The target is a bacterial VapC family toxin from a type II toxin-antitoxin system.

Target sequence: MIVFDTDHVNILQIGRGEQFAALMSRMENSVDRHFTTTIITVEEHMRGWLASIRRAKTTSQQIAPYSQLTNLVHFFQGWQLLPFDVEAAERFNDLRRSRIRVGTQDLKIASIALTHDALLITANERDFERVPGLQIEDWRWAT

Starting nanobody binder, numbered sequentially along its chain: QVQLQESGGGLVQAGGSLRLSCAASGNIYLFWIVGWYRQAPGKEREFVAAITFNGGTGYADSVKGRFTISRDNAKNTVYLQMNSLKPEDTAVYYCASILRGYWGQGTQVTVSS

Folding the sequences together gives this model.
Amino acid sequence: MIVFDTDHVNILQIGRGEQFAALMSRMENSVDRHFTTTIITVEEHMRGWLASIRRAKTTSQQIAPYSQLTNLVHFFQGWQLLPFDVEAAERFNDLRRSRIRVGTQDLKIASIALTHDALLITANERDFERVPGLQIEDWRWAT
Amino acid sequence: QVQLQESGGGLVQAGGSLRLSCAASGNIYLFWIVGWYRQAPGKEREFVAAITFNGGTGYADSVKGRFTISRDNAKNTVYLQMNSLKPEDTAVYYCASILRGYWGQGTQVTVSS
């Protein structure tokens, strides 16, 4: 199982340039083609647009962020989304008790990936390498 | 069921052009990203080009400037315009929604010298 972190999901969402092409090539070359992301990545994307709606001073200013929220819902229909379930929550609590110095959202992503023995694809190797037992790669580059 | 169907392959002389089509059936949002891939005899399948629902595109270096990917969301169809074709472009061309693991059956492109 492959889990894409938010940074790689963003590359696929933007869908242009050399990093997008490299990522599409790396996905074809992978033996494991069970591609997923997490509900944490969905939350992170939603948070930005919800904040834009709250800041809007006129109803007309809400049109663009609501349109983006609609596009986001449609985008994630194309994904297998991994939940933050009981097992992930238990792993999260264990990692926090171990004083792993990783941000709360990243630690939730790591906990989900560990629940599935998944390979995490991320640009943030420095933070995620601190998580015991987590397998990590960066697919922004051609092999 | 979700299906992808390629068409437009054939035999063409070097320097010629072909246009491939990939018709998708089912919910268009399962095809947010559609890629073209190709496999030459005795070689591994390789990435050619991809397009997002919003028109973002990416290309393999070997086809940049020669191939153009496009889509018509009203028809749920993705196109690959292939210009300045070379013998090394000879392959079976597949369209895919790689995130969902949906693949077409492929269409043969043969470029003669």
């Amino acid at each position: 199982m492959i889990v894409f972190d938010t940074d790689h999901v963003n590359i696929l969402q933007i869908g242009r340039g050399e990093q997008f092409a490299a990522l599409m090539s790396r996905m074809e070359n992978s033996v494991d083609r069970h591609f997923t992301t997490t509900i944490i990545t969905v939350e992170e994307h939603m948070r930005g647009w919800l904040a834009s709606i709250r800041r809007a001073k006129t109803t007309s200013q809400q049109i663009a962020p609501y349109s983006q929220l609609t596009n986001l819902v449609h985008f994630f229909q194309g994904w297998q989304l991994l939940p933050f379930d009981v097992e992930a929550a238990e792993r999260f609590n264990d990692l926090r008790r171990s004083r792993i110095r990783v941000g709360t959202q990243d630690l939730k992503i790591a906990s989900i990936a560990l629940t599935h023995d998944a390979l995490l694809i991320t640009a943030n190797e420095r933070d995620f390498e601190r998580v015991p037992g987590l397998q990590i790669e960066d697919w922004r580059w051609a092999t | 069921q979700v299906q992808l169907q390629e068409s437009g392959g054939g035999l063409v002389q070097a320097g010629g052009s072909l246009r491939l089509s990939c018709a998708a059936s089912g919910n268009i949002y399962l095809f947010w990203i559609v890629g073209w891939y190709r496999q030459a005899p005795g070689k591994e399948r390789e990435f050619v080009a991809a397009i997002t629902f919003n028109g973002g595109t990416g290309y393999a270096d070997s086809v940049k400037g020669r191939f153009t990917i496009s889509r018509d969301n009203a028809k749920n169809t993705v196109y690959l315009q292939m210009n300045s074709l070379k013998p090394e472009d000879t392959a079976v061309y597949y369209c895919a929604s790689i995130l969902r693991g949906y693949w077409g059956q492929g269409t043969q492109v043969t470029v003669s010298s």

All structures and outcomes here are computed predictions, and real binding may differ.

## Mutant 1: positions 30 and 99

Is the binder with Leu30→Pro and Leu99→Asn a weaker or stronger predicted partner for the target than the starting design, our first baseline? Far weaker, it appears.

Leu30 in CDR1 only grazes the target's Gln77, while Leu99 in CDR3 rests against the target's Met27 and Trp79. The mutant cannot be placed reliably on the target. Polar asparagine may suit that greasy patch poorly, or proline may distort CDR1.

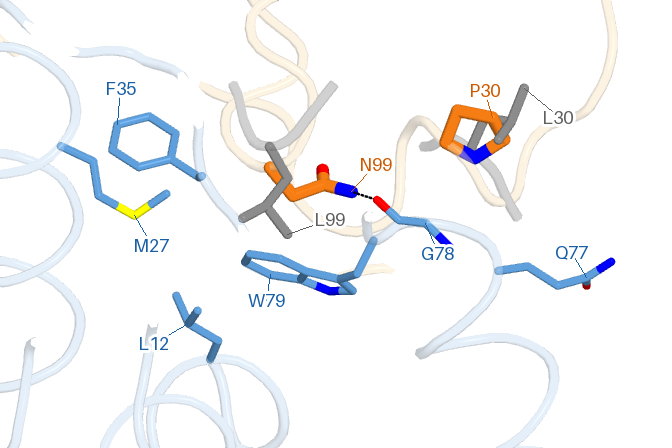
Leu99→Asn and Leu30→Pro, with old side chains in gray, new ones in orange and target residues, including Met27, Gln77 and Trp79, in blue. In every panel, a dashed line is a polar contact in that particular model; some don't hold up in repeat predictions, and the text doesn't count them.

## Mutant 2: positions 27, 30, 33 and 50

Do Asn27→Asp, Leu30→Phe, Ile33→Arg and Ala50→Lys strengthen or weaken the modelled complex? They weaken it greatly.

Binder residues 27 and 30 sit at the rim, but Ile33 and Ala50 both cover the target's Phe20 and Met24, with Ile33 also reaching Leu12. No dependable complex emerges. Burying long, charged side chains against this hydrophobic surface is a plausible cause.

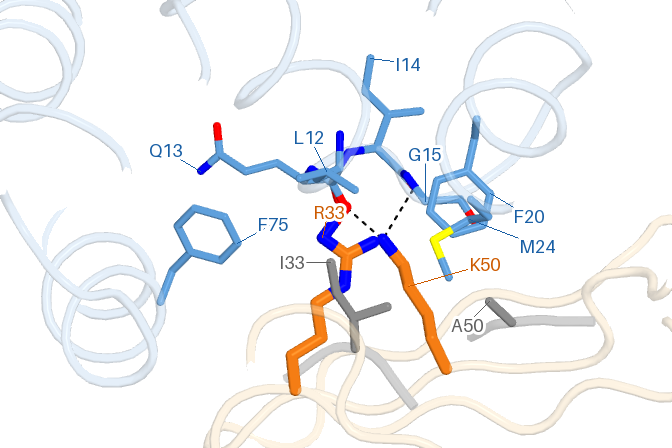
Ile33→Arg and Ala50→Lys near the target's Leu12, Phe20 and Met24.

## Mutant 3: positions 58 and 98

Is the Gly58→Pro, Ile98→Met mutant expected to bind more tightly or more loosely than the baseline? Much more loosely.

In CDR2, proline meets the target's Phe20, which glycine only brushed. In CDR3, methionine gives up isoleucine's contacts with the target's Met27, Glu28 and Phe35 and turns to Met24. Either that shift or proline's rigid backbone could be responsible.

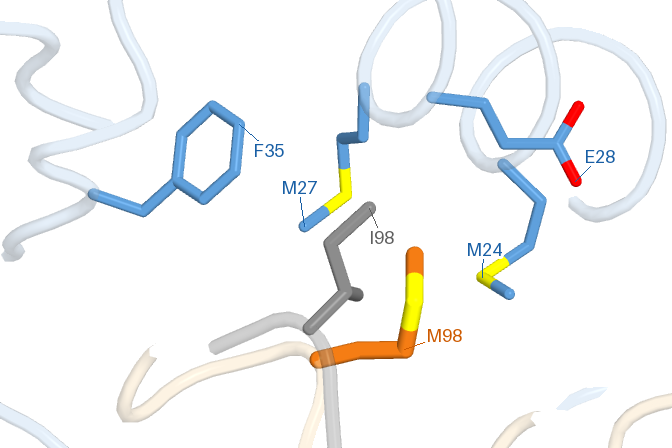
Ile98→Met beside the target's Met24, Met27, Glu28 and Phe35.

## Mutant 4: positions 29 and 32

Do Tyr29→Arg and Trp32→Tyr make a weaker or stronger predicted partner? Stronger, it appears, and this mutant becomes the baseline.

Arg29 keeps tyrosine's hydrogen bond and contact with the target's His74 but lets go of Gln77. Tyr32 leaves the target's His74, stays against Phe75 and now meets Gln13, hydrogen-bonding to its backbone. An aromatic ring that also donates a hydrogen bond may suit this spot, though the two substitutions cannot be credited separately.

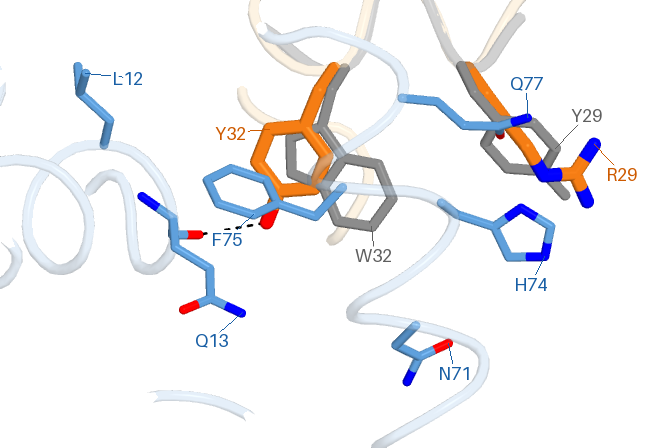
Tyr29→Arg and Trp32→Tyr with the target's Gln13, His74, Phe75 and Gln77.

## Mutant 5: positions 32 and 99

Does pairing Tyr32→Leu with Leu99→Ser strengthen or weaken the predicted complex? It weakens it sharply.

The binder's placement becomes uncertain. Leucine has neither a ring to set against the target's Phe75 nor a donor for the Gln13 backbone, and small, polar serine offers little to the target's Met27 and Trp79. Both losses may matter.

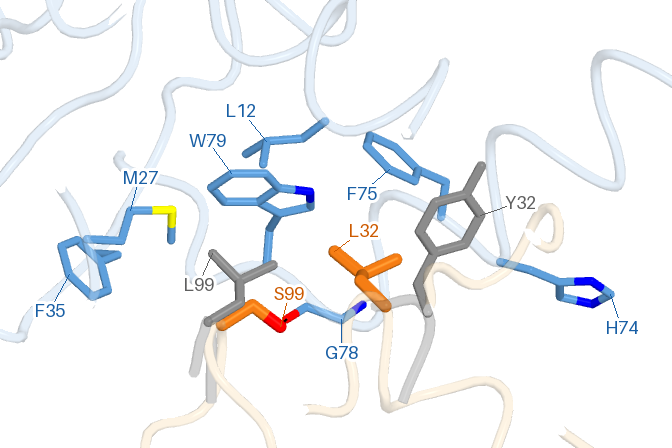
Tyr32→Leu and Leu99→Ser near the target's Met27, Phe75 and Trp79.

## Mutant 6: positions 29, 30, 31 and 58

With Arg29→Tyr, Leu30→Gly, Phe31→Val and Gly58→Tyr, is predicted binding tighter or looser? Neither; it is about the same, and the baseline stays.

Tyr29 trades the hydrogen bond to the target's His74 for a backbone one with Gly78, while binder residues 30 and 31 remain largely uninvolved. Tyr58 spreads over the target's Ala21, Met24 and Ser25, and the framework's Tyr37 gains hydrogen bonds. However, the binder's Ile33 slips off the target's Phe20 and Met24, so gains and losses may cancel.

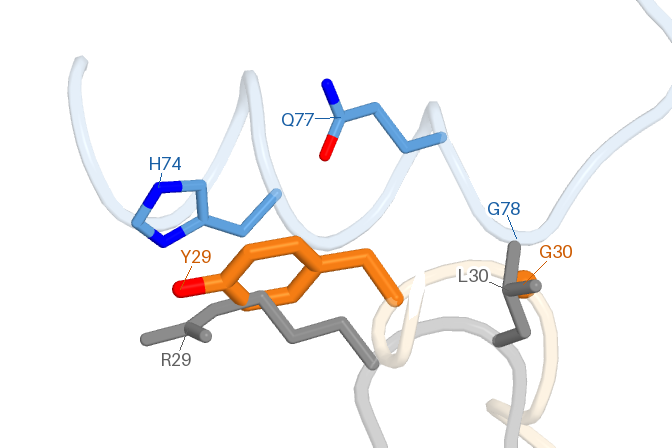
Arg29→Tyr and Leu30→Gly beside the target's His74, Gln77 and Gly78.

## Mutant 7: positions 32, 58, 59 and 99

Is the mutant with Tyr32→Arg, Gly58→Phe, Tyr59→Val and Leu99→Ile a weaker or stronger partner in the model? Far weaker.

There is no trustworthy complex to inspect. Binder residues 58 and 59 had only glancing contacts, and isoleucine keeps position 99 hydrophobic. That makes the swap of a ring for a charge beside the target's Phe75 a natural suspect, though an unproven one.

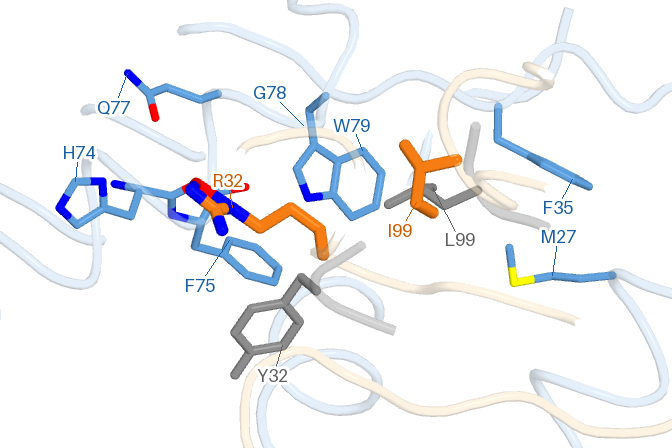
Tyr32→Arg and Leu99→Ile near the target's Met27, His74, Phe75 and Trp79.

## Mutant 8: positions 33 and 98

Do Ile33→Leu and Ile98→Leu strengthen or weaken the computed complex? They weaken it considerably.

Leu33 holds the target's Phe20 and Met24 but loses Leu12, and Leu98 holds the target's Met27 but loses Glu28. The binder's Tyr32 and Thr52 also shed contacts. Leucine is as hydrophobic as isoleucine but branches differently, so the pair may fit less snugly on this baseline.

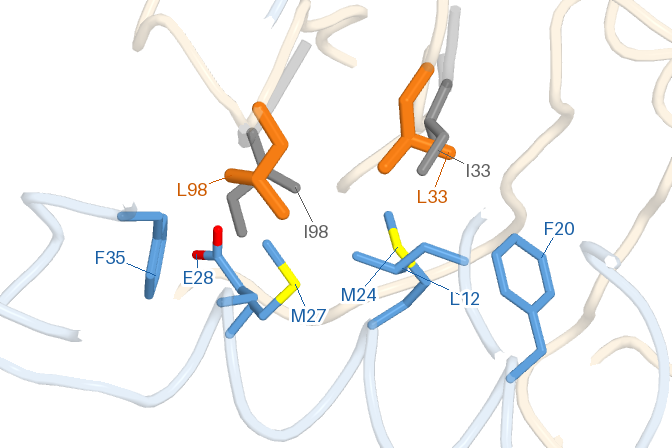
Ile98→Leu and Ile33→Leu with the target's Leu12, Phe20, Met24, Met27 and Glu28.

## Mutant 9: positions 52, 56, 59 and 99

Should Thr52→Ile, Gly56→Asp, Tyr59→Arg and Leu99→Tyr give tighter or looser predicted binding? Much looser.

The model finds no convincing arrangement. The binder's Thr52 and Gly56 lay beside the target loop around Gly15, where larger side chains may crowd, and tyrosine adds bulk beside the target's Trp79. The cause cannot be narrowed further.

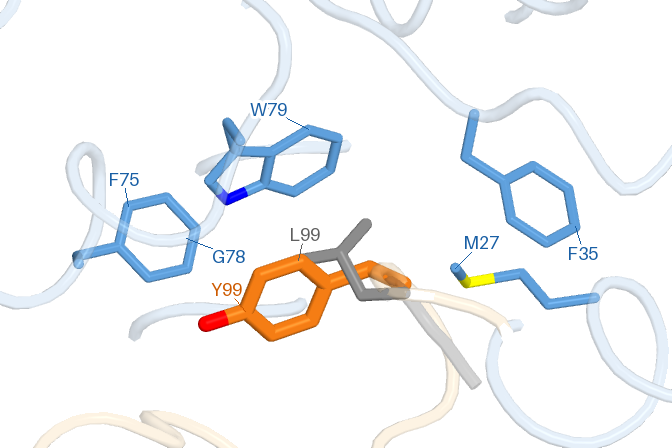
Leu99→Tyr near the target's Met27, Gly78 and Trp79.

## Mutant 10: positions 29, 30, 58 and 101

Do Arg29→Tyr, Leu30→Ser, Gly58→Asn and Gly101→Asp make a weaker or stronger predicted partner? Far weaker, it seems.

Asp101 gains a salt bridge with the target's Arg33, Asn58 meets the target's Met24, and Ser30 stays peripheral. But Tyr29 lacks the hydrogen bond to the target's His74, and the binder's Tyr32 and Ile33 lose the target's Gln13 and Phe20, respectively. The new charge pair apparently cannot offset these losses.

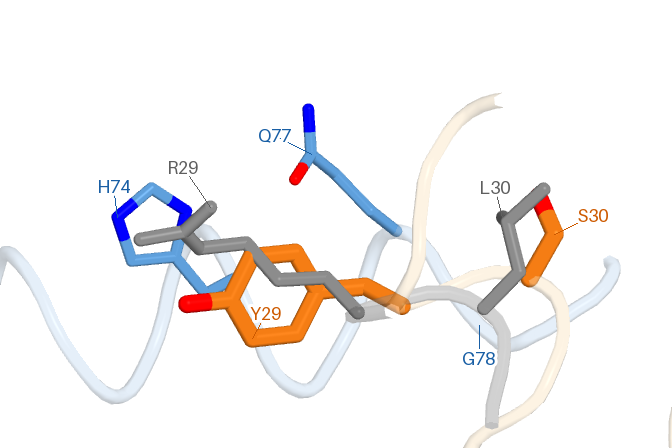
Arg29→Tyr and Leu30→Ser beside the target's His74, Gln77 and Gly78.

## Mutant 11: positions 29, 32, 50 and 57

Do Arg29→Val, Tyr32→Phe, Ala50→Phe and Thr57→Ala strengthen or weaken the modelled complex? They weaken it greatly.

No reliable placement is found. Val29 and Phe32 lack the groups that hydrogen-bonded to the target's His74 and Gln13, and Phe50 may be too large for alanine's place against the target's Phe20 and Met24. Thr57 bonded to the target's Gly15 through its backbone, which alanine could in principle also do.

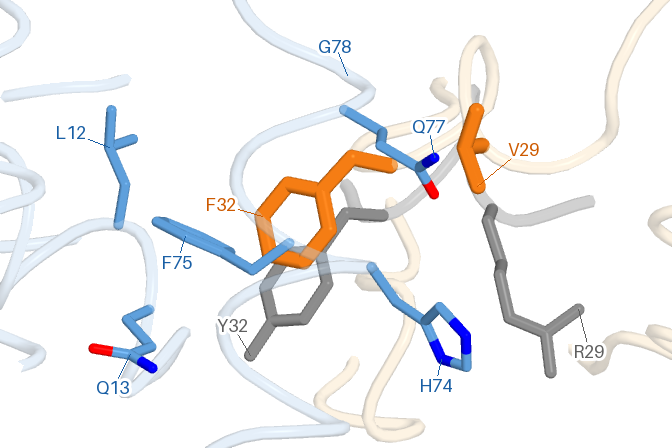
Tyr32→Phe and Arg29→Val near the target's Gln13, His74 and Phe75.

## Mutant 12: positions 29, 30, 32 and 54

Is the mutant with Arg29→Tyr, Leu30→Glu, Tyr32→Trp and Asn54→Leu expected to bind more tightly or more loosely? More tightly, so it becomes the baseline.

Trp32 keeps the hydrogen bond to the target's Gln13 backbone, and its larger ring spans Gln13, Asn71, His74 and Phe75. Tyr29 leans on the target's His74 without a hydrogen bond. The binder's Thr52 moves from the target's Gly15 to Ile14, bonding to its backbone.

Tyr29 and Trp32 restore starting residues, so only Glu30 and Leu54 are new. Glu30 makes no lasting contact and Leu54 only skims the target's Gln13 and Ile14, so they may act indirectly, by changing how the loops sit.

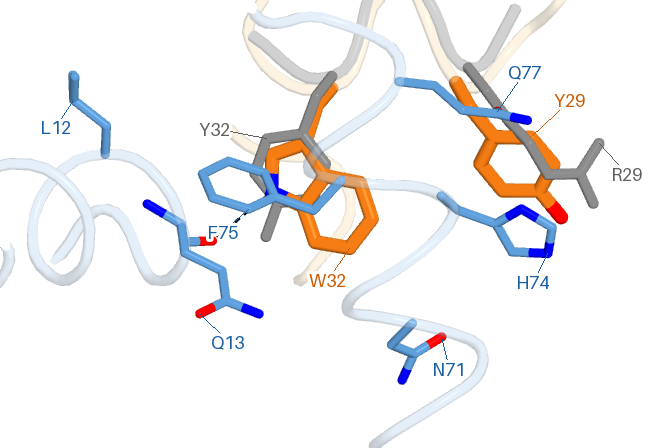
Tyr32→Trp and Arg29→Tyr with the target's Gln13, Asn71, His74 and Phe75.

## Mutant 13: positions 33, 54, 56 and 99

Do Ile33→Leu, Leu54→Met, Gly56→Ser and Leu99→Val make a weaker or stronger predicted partner? Apparently neither, and the baseline stays.

This time Leu33 keeps the target's Leu12, Phe20 and Met24, and Val99 still meets the target's Trp79. Met54 reaches the target's Asn71, and Ser56 hydrogen-bonds to the target's Ile14 backbone. These gains may be offset as the binder's Trp32 loses its bond to the target's Gln13 and its contact with His74.

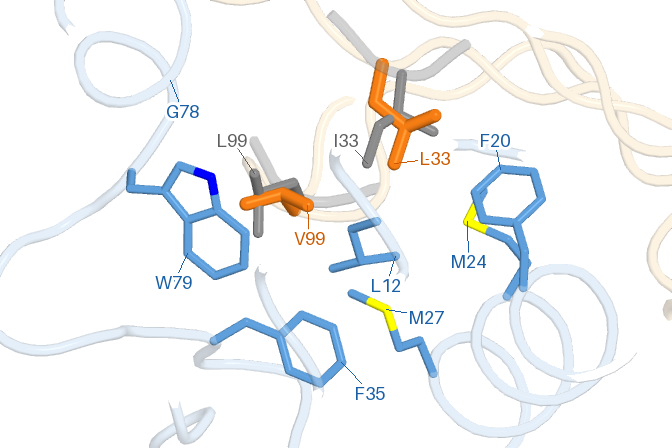
Ile33→Leu and Leu99→Val beside the target's Leu12, Phe20, Met24 and Trp79.

## Mutant 14: positions 32, 52, 98 and 99

Do Trp32→Thr, Thr52→Ser, Ile98→Phe and Leu99→Tyr strengthen or weaken the predicted complex? They weaken it severely.

Thr32 scarcely reaches the target's His74 and Phe75, and Phe98 abandons the target's Met27 and Glu28 for Met24. Ser52 adds a hydrogen bond to the target's Gln13 backbone, and Tyr99 adds one to the target's Trp79. Those bonds seem a poor exchange for tryptophan's broad surface and isoleucine's fit.

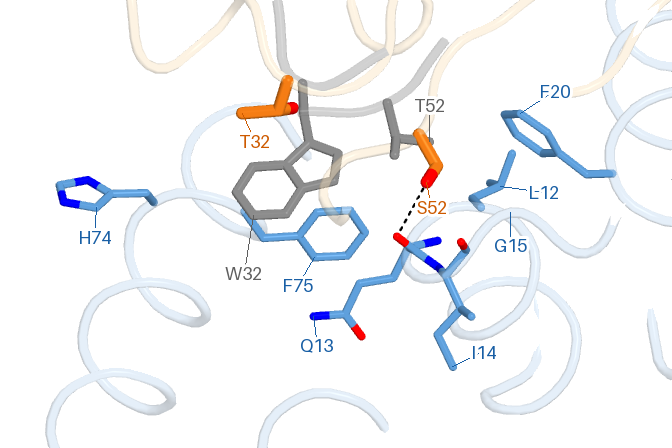
Thr52→Ser and Trp32→Thr near the target's Gln13, Ile14, Phe20, His74 and Phe75.

## Mutant 15: positions 56 and 98

With Gly56→Ser and Ile98→Leu, is modelled binding tighter or looser? Neither; it is about as good, and the baseline is kept.

Leu98 preserves contact with the target's Met27 and Glu28, so leucine can serve here despite mutant 8. Ser56 hydrogen-bonds to the target's backbone at Ile14 and Gly15, but the binder's Thr52 and Trp32 lose their bonds to the same stretch. The result looks like an even exchange.

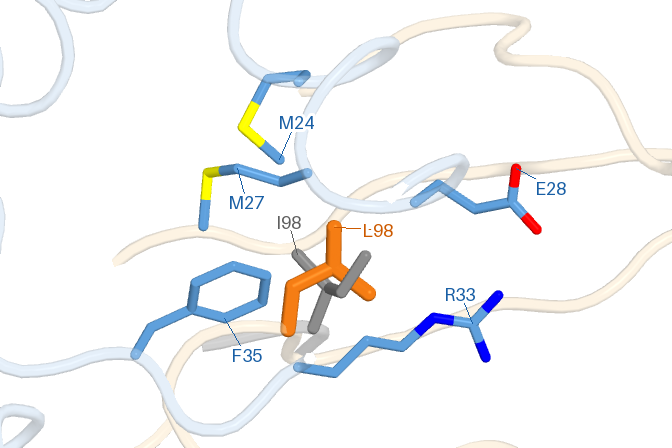
Ile98→Leu beside the target's Met27, Glu28 and Phe35.

## Mutant 16: positions 54 and 56

Is the Leu54→Ile, Gly56→Val mutant a weaker or stronger predicted partner? Much weaker, it appears.

Ile54 has no stable contact, while Val56 presses on the target's Arg16. The binder's Trp32 and Thr52 again lose their hydrogen bonds to the target's backbone. Unlike serine, valine cannot supply replacements, and its branched shape may strain a loop position held by glycine.

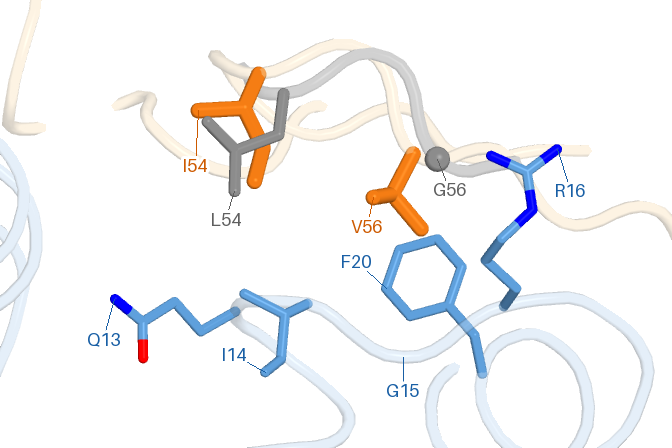
Gly56→Val and Leu54→Ile near the target's Gln13, Ile14, Gly15 and Arg16.

## Mutant 17: positions 32 and 98

Do Trp32→Phe and Ile98→Thr strengthen or weaken the computed complex? They weaken it.

Phe32 retains only the target's Phe75 and cannot hydrogen-bond to Gln13. The smaller, more polar Thr98 leaves the target's Met27 and Glu28 for Met24. The binder's Ile33 and Thr52 also lose contacts, suggesting a looser overall fit.

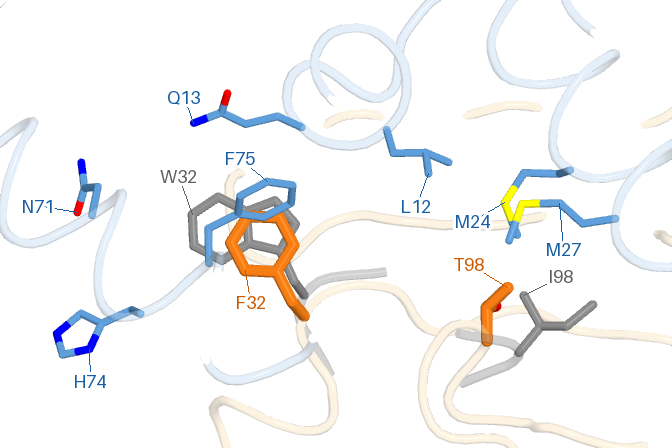
Trp32→Phe and Ile98→Thr with the target's Gln13, Met24, Met27 and Phe75.

## What the predictions favor

The best design is mutant 12. It differs from the start only by Leu30→Glu and Asn54→Leu, yet is predicted to bind far better, with a confidently modelled interface.

Its sequence: QVQLQESGGGLVQAGGSLRLSCAASGNIYEFWIVGWYRQAPGKEREFVAAITFLGGTGYADSVKGRFTISRDNAKNTVYLQMNSLKPEDTAVYYCASILRGYWGQGTQVTVSS

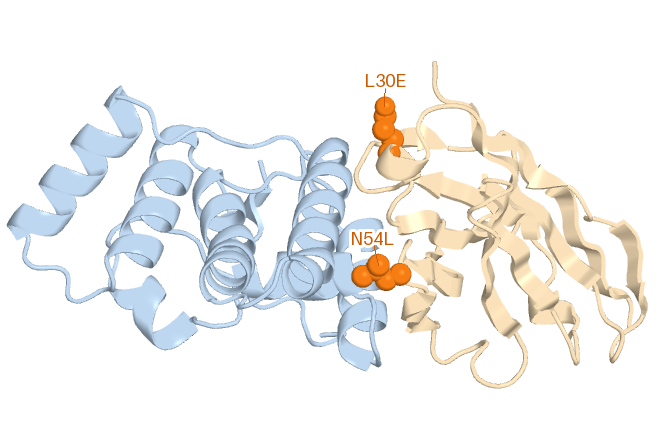
The whole final complex, with the target in pale blue, the binder in pale orange and side chains that differ from the start as orange spheres.

The predictions favor an aromatic hydrogen-bond donor, tryptophan or tyrosine, at binder position 32, bridging the target's Phe75 and Gln13 backbone. Tyrosine or arginine at binder position 29 covers the target's His74. The target's Leu12, Phe20 and Met24 suit the binder's aliphatic Ile33 and small Ala50. Binder position 98 favors isoleucine against the target's Met27 and Glu28, and position 99 favors leucine, or valine, against the target's Trp79. Leucine at 33 or 98 is tolerated in some settings.

Along the target's Ile14 and Gly15, the model favors the binder's Thr52, the backbone of Thr57, and glycine or serine at 56. The binder's framework also contributes, though it was never varied: Phe47 lies on the target's Ala21, Met24 and Ser25, while Arg45 and Lys64 form salt bridges with the target's Glu28 and Glu18, respectively.

Since every mutant combines substitutions, the cautions are inferences. The predictions argue against charge or bulk at binder positions 33 and 50, losing the ring or its donor at 32, polar residues at 98 and 99, and new hydrogen bonds or salt bridges gained at the expense of the central hydrophobic fit.